Engineering a minibinder against the transcriptional repressor NrdR

The target was the transcriptional repressor NrdR: MKCPFCGAEETKVTDSRDSSEAFEIRRRRECEKCQKRFTTYERIESHPLVVIKKDGRREGFSVEKLMSGIVKSCQKREVSVEKMEEAGREIESSLRNEDKSEIPSGVIGELVAKKLKRLDKVAYIRFASIYKDFEDVTDFEREIKLIKR

The starting binder was: DEDEDWENLSPEKKKEYKKIAKKIYSDMLDQVFDLLDKNPKFDEDKILKIIKDSIAKAKKEYGEKIVEEVMKKTGFYKLIYKFFKFIKWFLNQ

Predicted complex (target, then binder):
Amino acid sequence: MKCPFCGAEETKVTDSRDSSEAFEIRRRRECEKCQKRFTTYERIESHPLVVIKKDGRREGFSVEKLMSGIVKSCQKREVSVEKMEEAGREIESSLRNEDKSEIPSGVIGELVAKKLKRLDKVAYIRFASIYKDFEDVTDFEREIKLIKR
Amino acid sequence: DEDEDWENLSPEKKKEYKKIAKKIYSDMLDQVFDLLDKNPKFDEDKILKIIKDSIAKAKKEYGEKIVEEVMKKTGFYKLIYKFFKFIKWFLNQ
């Protein structure tokens, strides 16, 4: 791997550790030319997921959009950040374990609703009240801005 | 009520009416969730009062005739009815 500071062709690994439940390898590297140190992560390349919206539009699945919807639904609730992140990871895992690369947005909405119903009753009502008339959880932040003000 | 003539409104009026409807709905949701954040029980009288007060506030801001047209022509009454039935059903589980 090239040094990001001086462009030397080779750098050496000085330490390797499993990270994020062993799905990533954290490597500490040192450039033999300029002796600067940096950290790299190796992870399995995942295939893209495509979200099919109710109007037929297609867009890439975004974990950030999914998490934004969960966080906004839990606004003012006593739901820990750890539980929200766990819900998001479980939803993404469920989507990627399907033998499909295209997912209807309604399927994502049902998964979010199911997680929120377990996490907090009011968060579930908040999500359902916003998304019953808006179909796309992954576009949640945009729709919230439109109805908040 | 289906006797409204939405199709004859200018694109500018349609946009204006949708914006007003979204504002009223957003303000109403904020108040309902303030109530539910404190006590997640279905209180029909308090929720109906919030709905009524939100509509009254909008009438003062935009004018009574305009708000009534918005509520009829955008399907706002239908949205409010769905919201009320959903909360009643879910909180009584």
């Amino acid at each position: 791997m090239k040094c990001p500071f001086c462009g030397a062709e080779e750098t050496k690994v000085t330490d390797s550790r499993d990270s994020s439940e062993a799905f990533e390898i954290r490597r500490r590297r040192e450039c033999e030319k300029c002796q600067k140190r940096f950290t790299t992560y190796e992870r399995i390349e995942s295939h893209p997921l495509v979200v099919i919206k109710k109007d037929g539009r297609r867009e890439g699945f975004s974990v950030e959009k999914l998490m934004s919807g969960i966080v906004k639904s839990c606004q003012k609730r006593e739901v820990s950040v750890e539980k929200m992140e766990e819900a998001g990871r479980e939803i993404e895992s469920s989507l990627r374990n399907e033998d499909k690369s295209e997912i209807p947005s309604g399927v994502i909405g049902e998964l979010v609703a199911k997680k929120l119903k377990r996490l907090d009753k009011v968060a579930y009502i908040r999500f359902a009240s916003i998304y019953k008339d808006f179909e796309d959880v992954t576009d949640f932040e945009r729709e919230i801005k439109l109805i908040k003000r | 009520d289906e006797d409204e003539d939405w199709e004859n409104l200018s694109p500018e009026k349609k946009k204006e009416y949708k914006k007003i409807a979204k504002k009223i709905y957003s303000d109403m949701l904020d108040q309902v969730f303030d109530l539910l954040d404190k006590n997640p029980k279905f209180d029909e009288d308090k929720i109906l009062k919030i709905i009524k007060d939100s509509i009254a506030k909008a009438k003062k801001e935009y004018g009574e005739k305009i708000v009534e047209e918005v509520m009829k022509k955008t399907g706002f009454y239908k949205l409010i009815y769905k919201f009320f039935k959903f909360i009643k059903w879910f909180l009584n589980q």

All structures here are computed models, and all binding outcomes are predictions drawn from them rather than measurements.

The first candidate carried the binder mutations F33H and L36H, and its predicted binding was much weaker than that of the starting design. In the binder's second helix, F33 had rested against target I125 and R126, and L36 against target V122. Polar histidines probably suited this largely hydrophobic patch poorly, although the candidate could not be placed reliably on the target. The starting design remained the current lead.

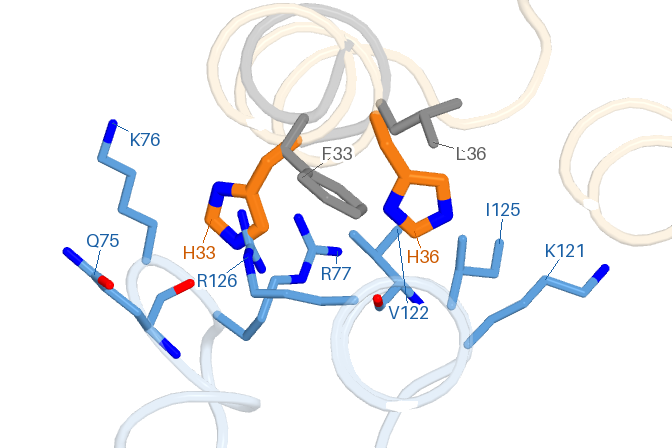
F33H and L36H are overlaid on the earlier pose near target V122, I125 and R126, with old side chains in gray, new ones in orange and target residues in blue. Dashes in these pictures mark polar contacts in a single prediction; some don't hold up in repeat predictions, and the text doesn't count them.

F33Q alone also made predicted binding much weaker. No dependable complex emerged, but the single mutation suggested that a polar amide could not replace the aromatic ring against target I125 and R126.

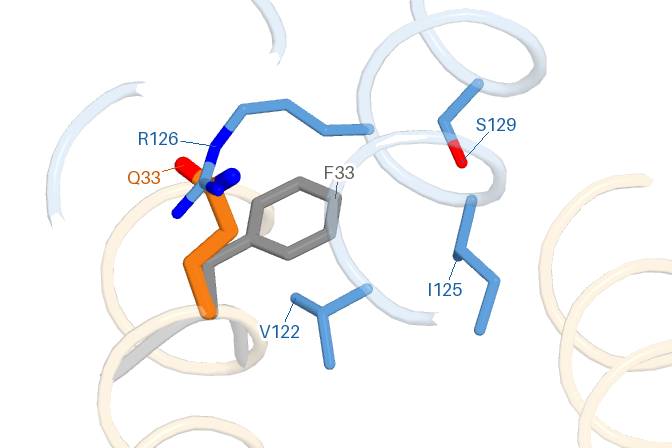
F33Q is overlaid on the earlier pose beside target I125 and R126.

With L36E, predicted binding was again much weaker. The binder's position was uncertain, but trading leucine's contact with target V122 for a charge beside that nonpolar side chain was a plausible cause.

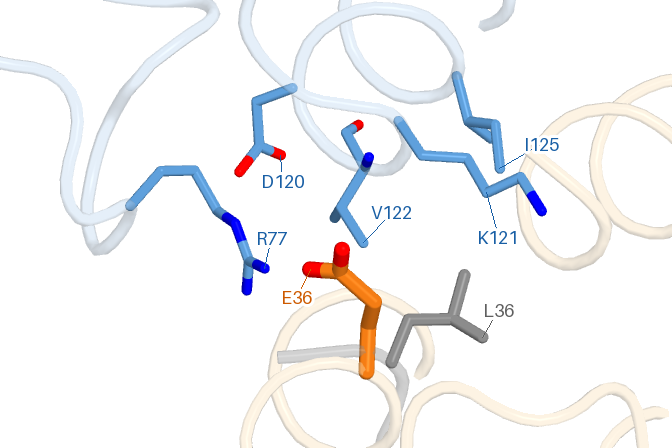
L36E is superimposed on the earlier pose near target K121 and V122.

Combining F33Q with F83Q gave much weaker predicted binding. F83, in the binder's fifth helix, had touched target S129. The new complex was unresolved, and because F33Q was already very damaging alone, the effect of F83Q remained unknown.

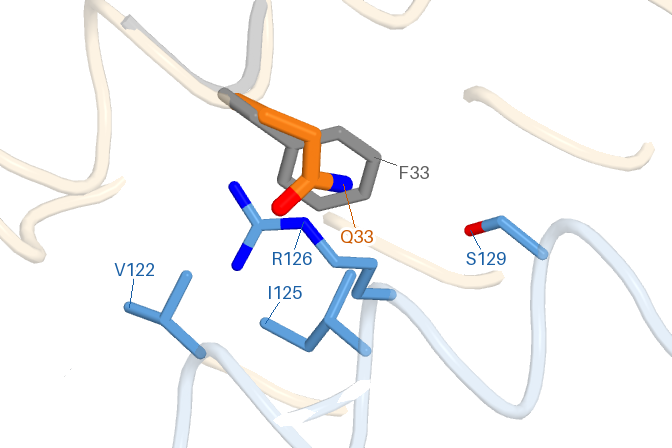
F33Q is laid onto the earlier pose near target I125, R126 and S129.

The D37A candidate was predicted to bind more weakly. Binder D37 had formed salt bridges with target R77 and R126, along with a backbone hydrogen bond to R77. No trustworthy pose was found, but alanine cannot pair with arginine, so lost charge complementarity was the likely cost.

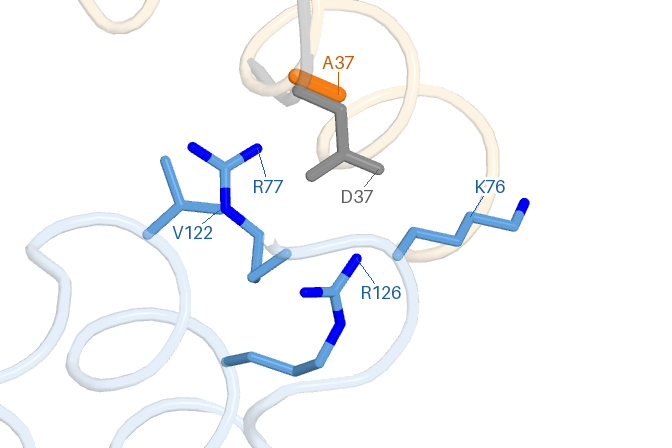
D37A is overlaid on the earlier pose near target R77 and R126.

L36S together with F90I left predicted binding much weaker. The pair altered both the leucine against target V122 and the ring against target K121, Y124 and I125, and yielded no reliable arrangement. Another polar residue at binder position 36 may have been enough to explain this, so F90I could not be judged separately.

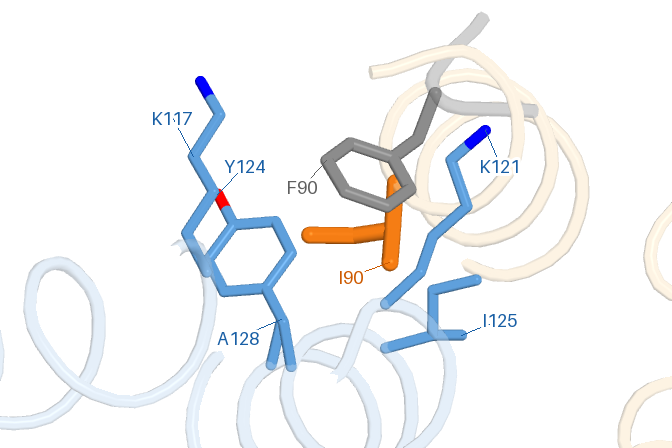
F90I is superimposed on the earlier pose beside target K121, Y124 and I125.

For F86P with L91S, the prediction was much weaker binding. Binder F86 had lain against target Y124, I125 and A128, and binder L91 against target K121 and I125. Proline tends to disrupt helices and serine offers little nonpolar surface, so either could have contributed, though the new contacts could not be established. The starting design was still the current lead.

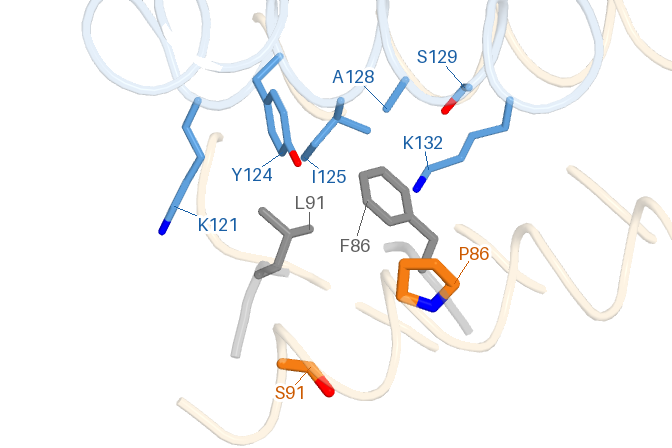
F86P and L91S are laid onto the earlier pose near target K121, Y124, I125 and A128.

K82L and W89I together made predicted binding stronger. Neither original residue had held a steady contact, whereas L82 met target F140, E141 and I144, and I89 met target I147 and K148. Elsewhere, binder L29 and F33 reached target I130, and binder K78 gained a salt bridge with target E141. The two aliphatic residues appeared to extend the hydrophobic face of the fifth helix, though their contributions could not be separated. This candidate became the current lead.

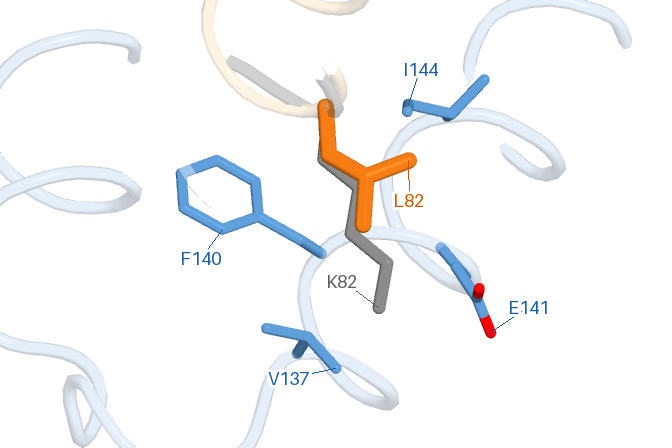
K82L is shown near target F140, E141 and I144, with the old binder laid onto the new pose.

K78R left predicted binding about the same. Arginine preserved the salt bridge to target E141 but lost lysine's contact with target V137, and binder F33 no longer touched target I130. Either positive side chain seemed adequate, and K78 was retained.

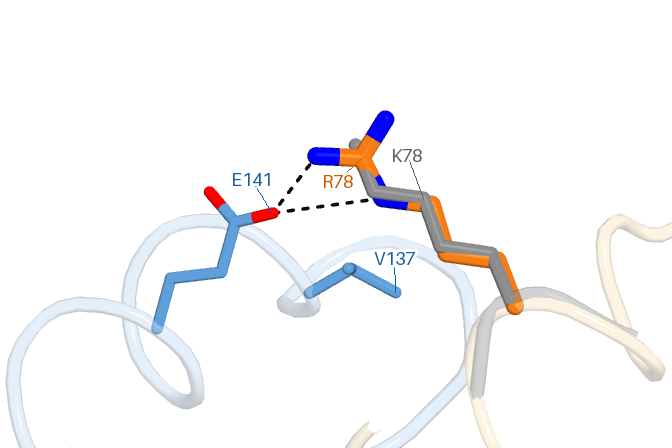
K78R is shown beside target V137 and E141.

A candidate carrying L29R and F90V was predicted to bind more strongly. Binder R29 kept the contacts with target S129 and I130 and added a hydrogen bond to the S129 backbone, consistent with arginine's long stem and polar tip. The smaller V90 still met target K121, Y124 and I125, but no longer K117 or I147. Binder Q93 gained a backbone hydrogen bond to target K121, while binder F33 lost touch with target I130. Neither mutation could be credited alone, and both passed into the current lead.

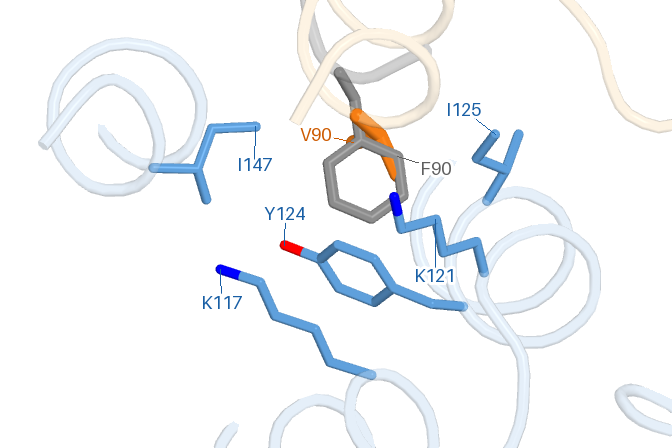
F90V is shown among target K117, K121, Y124, I125 and I147.

Predicted binding was essentially unchanged by K18E. The charge reversal removed a salt bridge with target E135. Binder A21 and F76 also parted from target F134, and binder Y25 lost its hydrogen bond to target S129. New contacts from binder L82 and F86 to target V137 and E143, respectively, may have compensated. The mutation was not kept.

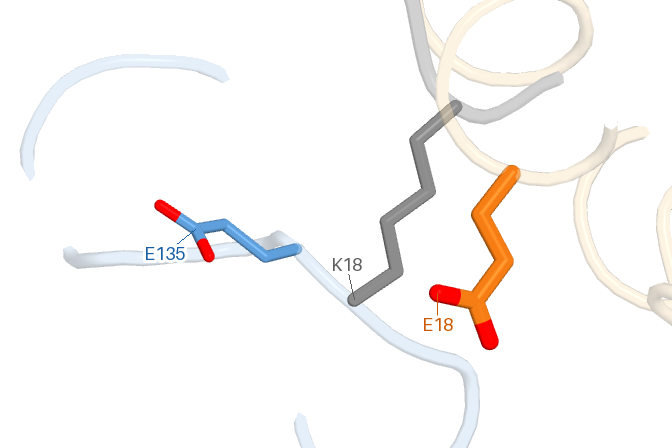
K18E is shown with target E135.

Introducing L79W and L91Y weakened predicted binding. W79 retained leucine's contacts with target D133, F134 and F140, reached V137 and formed a hydrogen bond to the F134 backbone. Y91 touched target I125, as leucine had. However, binder R29, D37 and Q93 lost hydrogen bonds to target S129, R77 and K121, respectively. The added bulk may have shifted the binder, gaining locally at the expense of the wider interface. The current lead stood.

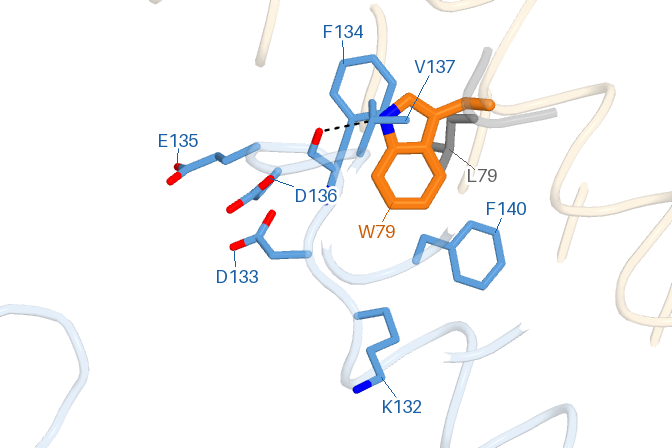
L79W is shown near target D133, F134, V137 and F140.

Y25F made little difference to predicted binding. Removing the hydroxyl eliminated the hydrogen bond to the backbone of target S129, and the remaining ring only grazed target F134. That bond seemed dispensable, although binder L82 and F86 again picked up target V137 and E143. Y25 stayed.

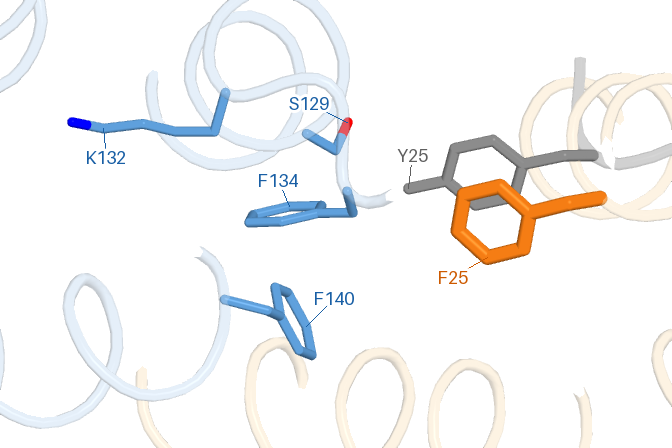
Y25F is shown beside target S129 and F134.

With L82V, predicted binding was comparable to that of the current lead. Valine kept the contact with target F140 and exchanged E141 and I144 for V137. Binder K18, A21 and Y25 lost their links to target E135, F134 and S129, respectively, without evident cost. A smaller aliphatic residue appeared to be tolerated, but L82 was retained.

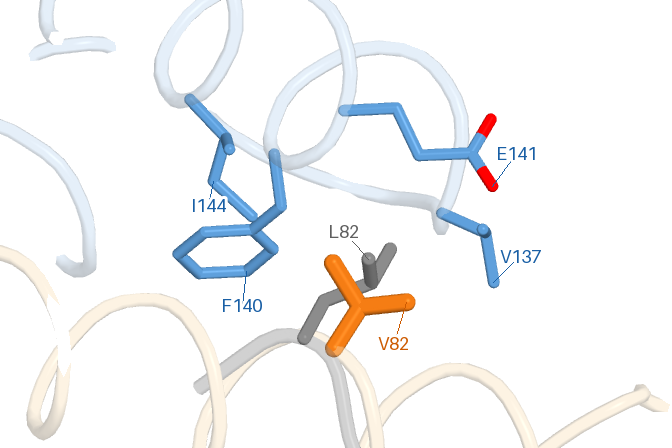
L82V is shown among target V137, F140, E141 and I144.

F86L strengthened predicted binding. Leucine held on to target Y124, I125, F140 and I144 while giving up A128 and I147. Binder Y25 settled against target F134, but binder R29 lost its hydrogen bond to target S129, and binder D34 its salt bridge with target K76. These contacts did not clearly explain the gain, though leucine may have fitted more easily than the rigid ring. The mutation was carried forward.

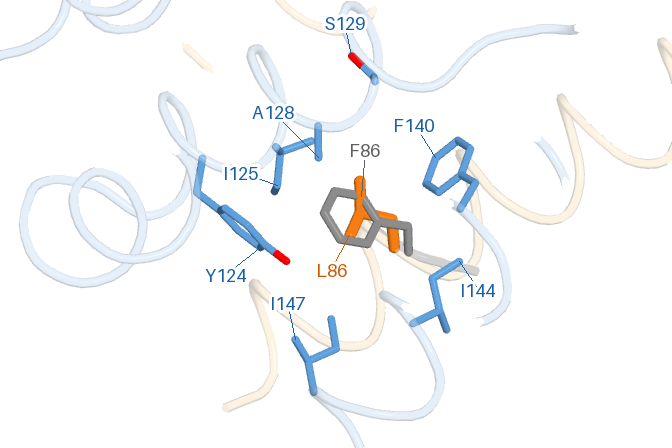
F86L is shown among target Y124, I125, F140 and I144.

The best design thus combined L29R, K82L, F86L, W89I and F90V. Its interface was modeled with confidence, and its predicted binding was much stronger than at the start.

Its sequence was: DEDEDWENLSPEKKKEYKKIAKKIYSDMRDQVFDLLDKNPKFDEDKILKIIKDSIAKAKKEYGEKIVEEVMKKTGFYKLIYLFFKLIKIVLNQ

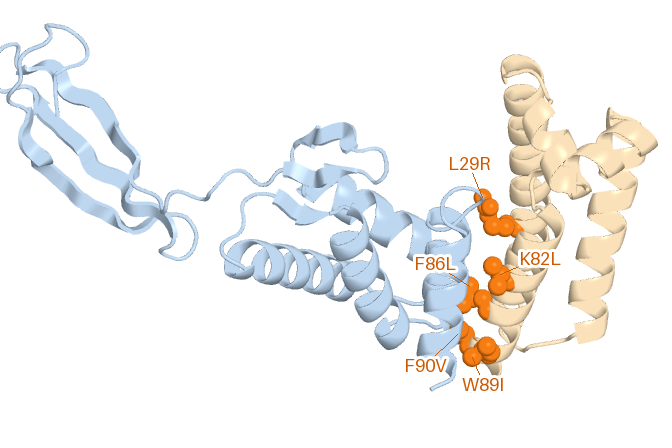
The final complex is shown with the target in pale blue, the binder in pale orange and the side chains that differ from the start as orange spheres.

Overall, the predictions favored a binder that covered NrdR's hydrophobic surface with two helices and paired with nearby charges. On the second helix, they favored nonpolar F33 and L36 against target V122 and I125, and acidic D37 facing target R77 and R126. Arginine at binder position 29 was accommodated beside target S129 and I130. On the fifth helix, they favored aliphatic side chains at positions 82, 86, 89 and 90, spanning target Y124, I125, F140, I144 and I147, though of the adopted mutations only F86L was tested alone. Binder positions 18, 25 and 78 tolerated the replacements tried. The predictions argued against polar residues at binder positions 33 and 36 and against removing the charge at 37. Less certainly, because the mutations came in pairs, they also disfavored proline at 86 with serine at 91, and bulky aromatics at 79 and 91.